Researcher: Let's begin with the starting design, a minibinder of 88 residues, and how it sits on its target, a bacterial NAD(P)/FAD-dependent oxidoreductase.
Target sequence: MVVAPGIQLDWGKIKGLKETLGKNGVTSNYTFQTAPYTWECIKNTKSGNAIFTAPNTPIKCGGAPQKIMFLAGDYFLKHGLLGKVNVHFYSGGSRIFGVDKYEVALKKVYDRYQITPHFFHNLVEVDGPNKKAYFEDKEGTRHEVEFAMMHVTPPQSAPDFIKKSPLAIPDNPFGWVDVDKFTLQHNRYPNVFSLGDVASTPNAKTGAAVRKQAPVLVENLLHVMDGGSLTDKYNGYGSCPLVTGYGKLILAEFDYDNKPMETFPFNQAKERWSMWMLKKYVLPWMYWNKILKGTA
Starting design: DRRERLIRNIEGLAELARDFVEGLETEEDKKKRRFYFDIAKHLQRLLRRFLEELGDDDDFDKVYLDVYVFDDDDDEDLDAFIARRRAR

Backbone model:
């Protein structure tokens, strides 16, 4: 049995958010309904705080909250609005990025857009009509922040039917499917495998991770079906294409230990237009012709 | 505007192609060398297509690539390519 239902977005864990999402300058790219509103918010913001959030939960596409922030920052820079518009990143996490090489590069991007990061700050309430956001720090202290616009990345967890199932990690609030991080076999049910966003693998929840997980899962599943042993291991490879502005990209590739695991023969932490060309014309061809065809 | 985007795309693809060719010349892992070579061949096909779209009225000596694509699975073509590059 292969279990890969994805994740759920816990919009309801932020008081007042559902009522104001899509209006009052409160937006998110994590829903189709408000994704177009994000650009409208950016264009209409001429002064004040532009706030971008990330929760303290694991999230789908771990670079996505920063991507939209950098694109907004690029817009504000190019329109002479930096200084009038103050860009803030409120993160439940502890740092800009988990891999030192890419964090160093991203700090330069933060400087370019004059972004102020706030770590260990979790969005807990939104008062949309009054343009107030409430963050809780790790001491439990509540902070009120006024905003002109806010992009919200919601808390994320396993789907409720997985949390209620015997497949979930016992006593885990996120409810991930409890698999071995190398073999992708369930830790208690030998005939159950999982991959992707729902799995308990301790790395970024990205499409590139899934592409590397799938061959390992299939190999191990087929051997178990034949009464054999597990013969393959996923090495924790993840890829995060970090869009840092229009036509600017850093390609982060790393393992479970947050060590760079770079595919290409050049410095992938350097912003280049050619990295945009890599993402647009090379990566899709490579995955179609080298990964999918090789595994079909 | 459209022409400017096309020129910028050509320049970006050419920079990538040079990077992969340089990577081929220094990489010792045979699988990585073949991987870079396949990508360099793909980039050459893209560049030819974009240069044809750009047309005859451009001075494109600037987008010179010493990348030869062989429609062949033979590792001998890769070794010949590397030997030719090193002779320059």
Which parts of the two proteins meet?

Modeller: Two binder helices lie against one target helix, residues 273 to 286, and the loops before it. From the binder's first helix, L13 and L16 pack on a greasy stretch that includes the target's M277, L278 and Y281, while F20 reaches F264, P265 and F266. E15 and D19 each form a salt bridge with the target's R272, and N9 packs on M277. From the second helix, F35 meets T263, F264 and M286, I39 and L43 meet V282, H42 hydrogen-bonds and packs against W285, and L46 and F50 rest on Y281. All of this, poses and rankings alike, is computed: the rankings reflect how good each interface is predicted to be, and no experiment stands behind them.

Researcher: The first variant carries N9W in the first helix and D38Q in the second. How does it compare with the parent sequence?

Modeller: It ranks far lower, so the parent sequence stays. N9 packs on the target's M277 and D38 only grazes W285, but the variant has no trustworthy placement in which to read the new contacts. Tryptophan is much bulkier than asparagine and may not fit at position 9, though the pair doesn't separate its effect from that of D38Q.

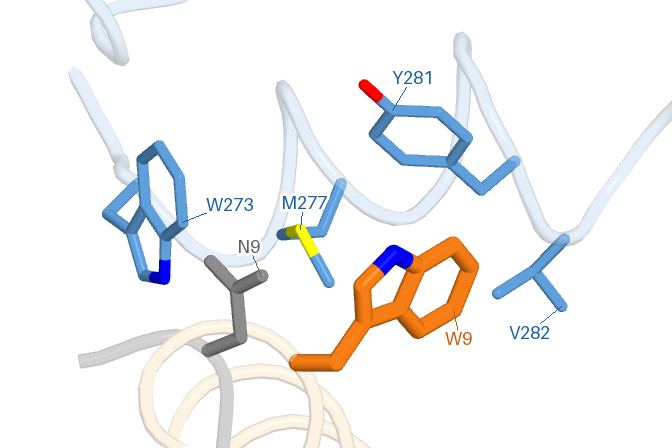
Close-up of N9W, with the old side chain in gray, the new one in orange and the target's W273, M277, Y281 and V282 in blue. Each close-up shows one of several predicted models, with close polar atoms joined by dashes; the discussion ignores those that don't recur across predictions.

Researcher: Next come L13P, midway along the first helix, and F35L, in the second.

Modeller: This variant also ranks far lower and is dropped. In the parent sequence L13 packs on the target's M277 and Y281, and F35 covers T263, F264 and M286. With both edits in, the predicted complex is too uncertain to show what replaces those contacts. Proline tends to disrupt a helix, which makes L13P a plausible cause, but F35L came with it.

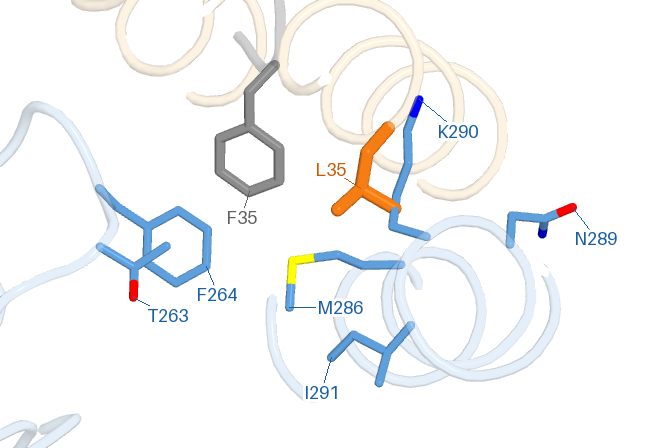
Close-up of F35L, the variant laid onto the earlier design's pose, with the target's T263, F264, M286, N289, K290 and I291.

Researcher: Suppose F35L is paired with L16Y instead, one turn further along the first helix than position 13.

Modeller: That ranks far lower, and the parent sequence is unchanged. L16 sits among the target's F266, S274, M277 and L278, and no reliable arrangement emerges once it becomes tyrosine. A larger side chain with a polar hydroxyl may suit that greasy spot poorly, although F35L is again part of the change.

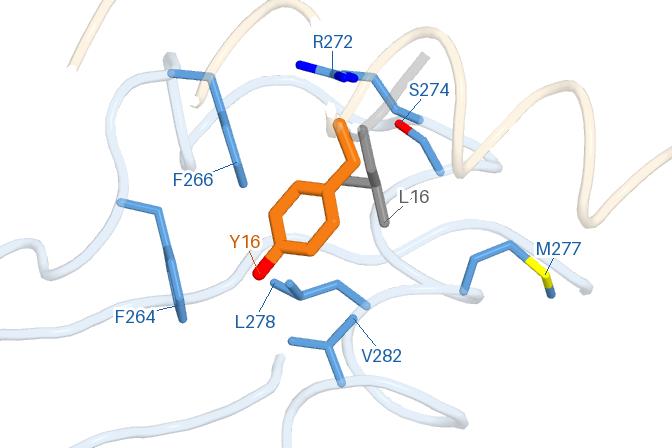
Close-up of L16Y, the variant laid onto the earlier design's pose, with the target's F264, F266, R272, S274, M277, L278 and V282.

Researcher: Back to position 9, this time as N9D, together with V21L near the end of the same helix.

Modeller: This variant ranks higher and becomes the parent sequence. D9 still packs on the target's M277, and it adds a salt bridge with K280 and a hydrogen bond to Y281. Residue 21 has no lasting contact with the target before or after. A negative charge facing a lysine probably accounts for the gain, even though E15 gives up its packing on R272.

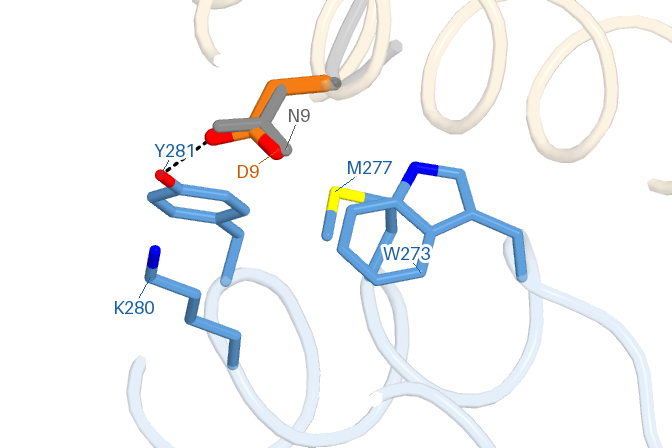
Close-up of N9D, with the target's W273, M277, K280 and Y281.

Researcher: Now D9M, with Y36W in the second helix.

Modeller: It ranks lower, so D9 and Y36 stay. M9 packs on the target's M277 and Y281 but loses the salt bridge with K280 and the hydrogen bond to Y281. W36 looks busier than Y36: it keeps P265, adds F264, and its side chain hydrogen-bonds to the backbone of T263. Meanwhile F35 loses F264. An uncharged methionine cannot pair with K280, which may be the cost here, but Y36W isn't tested alone.

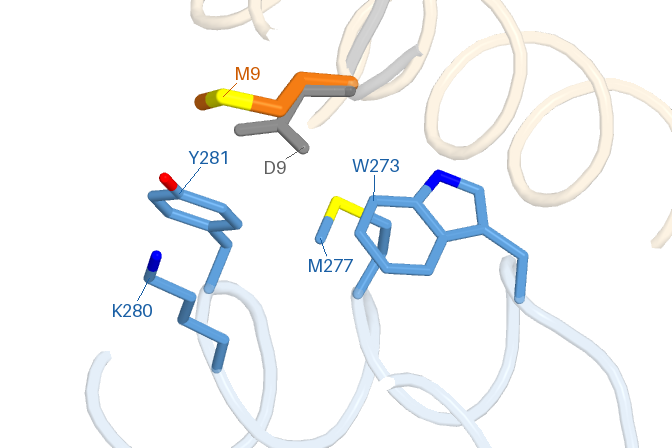
Close-up of D9M, with the target's W273, M277, K280 and Y281.

Researcher: What about E15I in the first helix and D38S in the second?

Modeller: The pair ranks lower and isn't kept. E15 forms a salt bridge with the target's R272 and packs on S274, whereas I15 merely brushes both. D38 has a salt bridge with K290 in this parent sequence, and S38 makes only faint contact there and with W285. The variant gives up two negative charges that face positive ones, a likely reason for the drop, but it can't say which matters more.

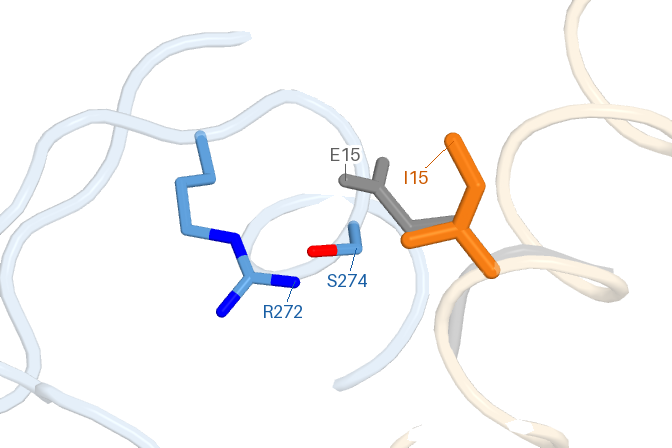
Close-up of E15I, with the target's R272 and S274.

Researcher: Take H42Y and L47I, both in the second helix.

Modeller: This one ranks higher and is the new parent sequence. H42 hydrogen-bonds to the target's W285 and packs on it. Y42 keeps the packing, and its side chain now hydrogen-bonds to the backbone of Y281 instead. Residue 47 has no steady contact either way. The larger, less polar ring of tyrosine may simply be a better neighbour for a tryptophan.

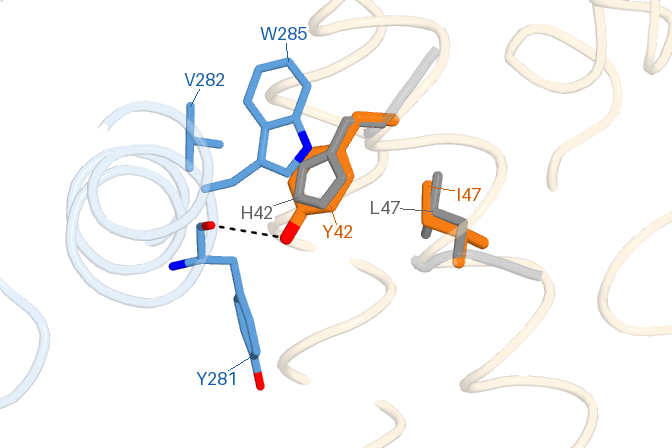
Close-up of H42Y and L47I, with the target's Y281, V282 and W285.

Researcher: Then G23A, at the far end of the first helix, with D38L.

Modeller: The variant ranks level with the parent sequence, which therefore stays. A23 packs on the target's P265, where G23 only grazes it. At position 38, both aspartate and leucine do little more than skim W285. A methyl group adds only a small greasy surface, so a negligible effect isn't surprising.

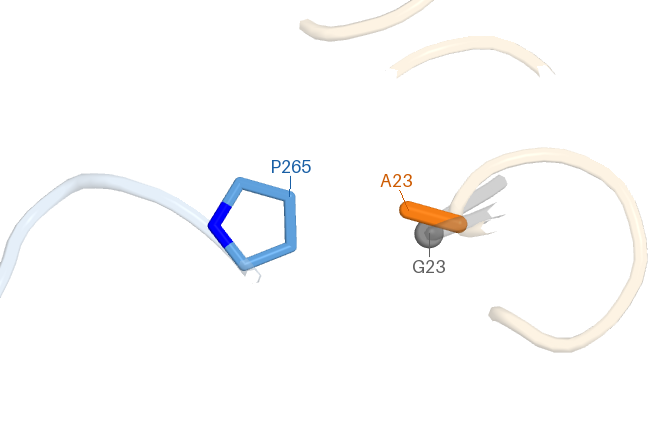
Close-up of G23A, with the target's P265.

Researcher: Does the second helix accept Y42L with L46Y?

Modeller: The combination ranks lower, and the parent sequence is retained. L42 still packs on the target's W285 but loses the hydrogen bond to the backbone of Y281. Y46 packs on Y281 just as L46 does, while D9 loses its packing there. Giving up the aromatic ring beside W285 is a reasonable suspect, with the part played by L46Y unresolved.

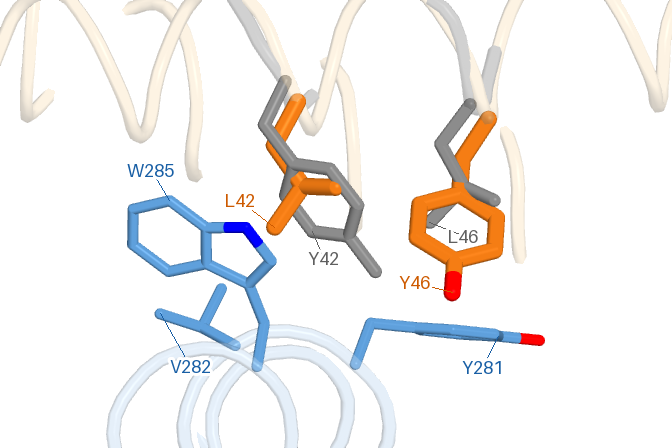
Close-up of Y42L and L46Y, with the target's Y281, V282 and W285.

Researcher: Consider L16A in the first helix, with I39V in the second.

Modeller: It ranks far lower and is set aside. Of the contacts L16 makes with the target's F266, S274, M277 and L278, A16 keeps only L278. V39 has a weaker hold on V282 than I39. Y42 and L43 pick up V282, but D9 and L13 lose Y281, and F20 loses F266. Alanine is probably too small to fill the space leucine occupies.

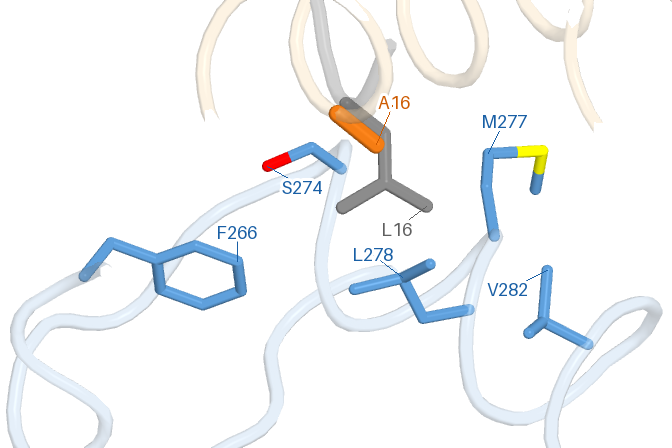
Close-up of L16A, with the target's F266, S274, M277, L278 and V282.

Researcher: And I39V with F35L, both in the second helix?

Modeller: This variant ranks higher and becomes the parent sequence. L35 keeps the target's M286 but gives up T263 and F264, and V39 packs on V282 as I39 did. Nearby, the side chains of K32 and Y36 gain hydrogen bonds to the backbones of E262 and T263, and K32 packs on T263. Those polar contacts may repay what the smaller L35 loses. Since I39V is harmless in this pairing, L16A looks the likelier fault in the variant before it.

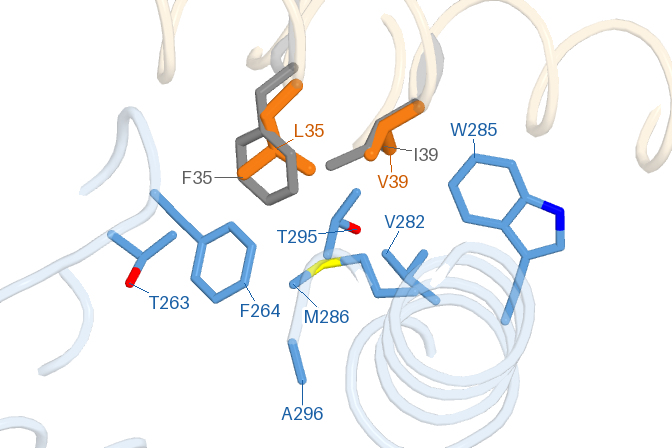
Close-up of F35L and I39V, with the target's T263, F264, V282, W285, M286, T295 and A296.

Researcher: Two changes in the first helix now: L13Q and L16F.

Modeller: They rank far lower together, so both leucines stay. L13 packs on the target's M277 and Y281, and L16 on F266, S274, M277 and L278. The model can't place the variant dependably, so its own contacts are unknown. Glutamine brings polarity to a greasy surface and phenylalanine brings bulk; either could be to blame.

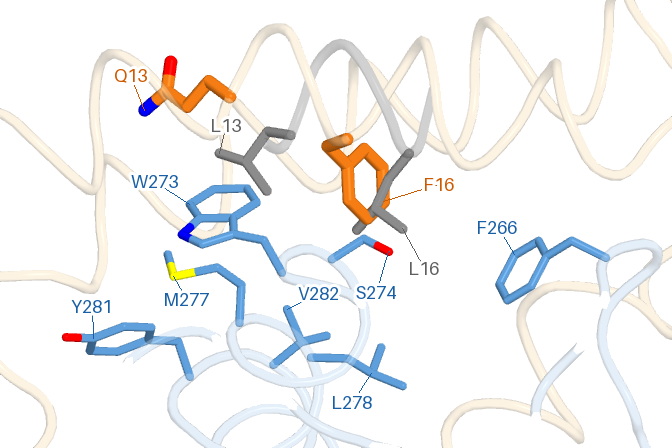
Close-up of L16F and L13Q, with the target's F266, W273, S274, M277, L278, Y281 and V282.

Researcher: How do L35I and Y42A fare?

Modeller: The variant ranks far lower and goes no further. I35 has no stable contact with the target, though V39 takes up packing on M286. A42 still touches W285 but loses the hydrogen bond to the backbone of Y281, and K32 stops packing on T263. Alanine offers far less surface than tyrosine, a probable part of the loss, with L35I possibly adding to it.

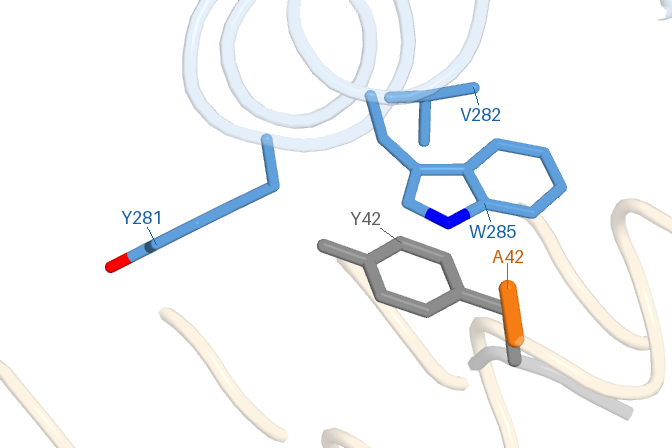
Close-up of Y42A, with the target's Y281, V282 and W285.

Researcher: Position 42 again, as Y42F, with D19S in the first helix.

Modeller: It ranks about even with the parent sequence, which is kept. F42 loses the hydrogen bond to the backbone of Y281 but packs on the target's V282 as well as W285. S19 only skims P265 and F266, and the salt bridges from D19 and E15 to R272 are both gone. The retained aromatic ring may explain why so little changes; why losing both salt bridges costs so little isn't clear from the contacts.

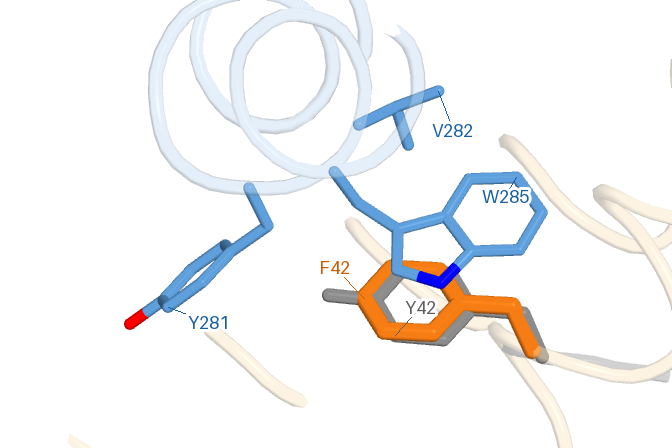
Close-up of Y42F, with the target's Y281, V282 and W285.

Researcher: Next, L35N and L43F in the second helix.

Modeller: That ranks far lower, and the parent sequence stands. L35 packs on the target's M286, and L43 lightly touches V282. The variant's predicted pose is too unsure to interpret. Asparagine is polar where leucine meets a greasy methionine, a plausible problem, but the bulkier F43 could be one too.

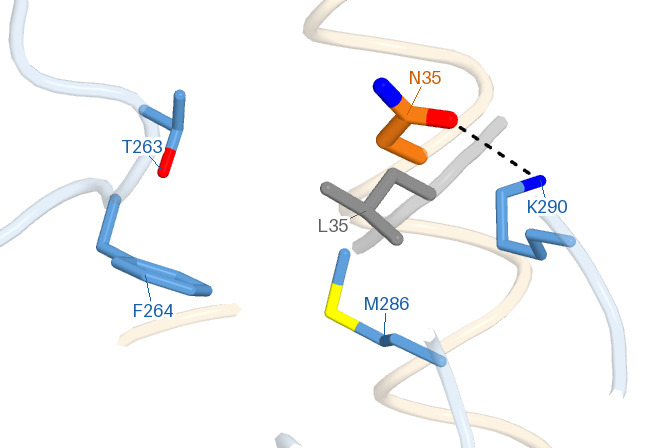
Close-up of L35N, with the target's T263, F264, M286 and K290.

Researcher: And a gentler trim in the first helix, L13V with L16V?

Modeller: Even so, it ranks far lower and isn't adopted. V13 keeps the target's M277 and Y281, yet V16 holds only S274, losing F266, M277 and L278. L43 gains V282 and K32 loses T263. Valine is shorter than leucine, and the lost contacts point to position 16 more than 13, without proving it.

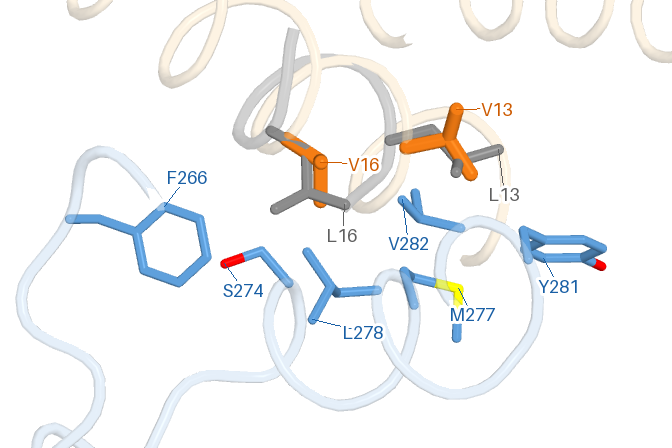
Close-up of L16V and L13V, with the target's F266, S274, M277, L278, Y281 and V282.

Researcher: So which sequence ends up best?

Modeller: The one carrying N9D, V21L, H42Y, L47I, F35L and I39V. It ranks far higher than the starting design, and its interface is predicted with confidence.
Best design: DRRERLIRDIEGLAELARDFLEGLETEEDKKKRRLYFDVAKYLQRLIRRFLEELGDDDDFDKVYLDVYVFDDDDDEDLDAFIARRRAR

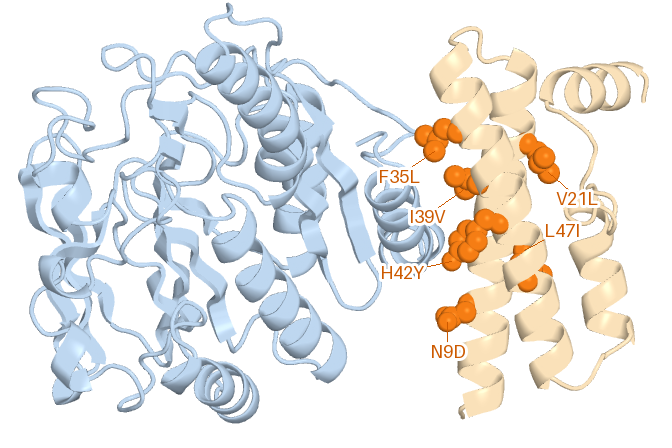
The whole final complex, target in pale blue and binder in pale orange, with the side chains that differ from the start as orange spheres.

Researcher: What does this target want from a binder?

Modeller: The predictions favor a greasy core with charge at its edge. Position 16 matters most clearly: leucine fits among F266, S274, M277 and L278, and every variant with tyrosine, alanine, phenylalanine or valine there ranks far lower, though each carries a second edit. Leucine is also the safe choice at 13, against M277 and Y281; proline, glutamine and valine all sit in poorly ranked pairs.

At 9, an acid suits K280 and Y281, whereas tryptophan and methionine come with lower ranks. At 15, glutamate facing R272 is preferable to isoleucine. The charge at 19 looks less critical, since D19S with Y42F changes little.

On the second helix, keep an aromatic at 42 beside W285. Tyrosine and phenylalanine rank about alike, while leucine and alanine appear in weaker variants. Leucine at 35 works alongside valine at 39, with K32 and Y36 reaching the loop backbone at E262 and T263; isoleucine or asparagine at 35 is a risk. Above all, avoid resizing L16 or putting polar groups into the greasy center. Because the edits came in pairs, these are leanings, not isolated effects.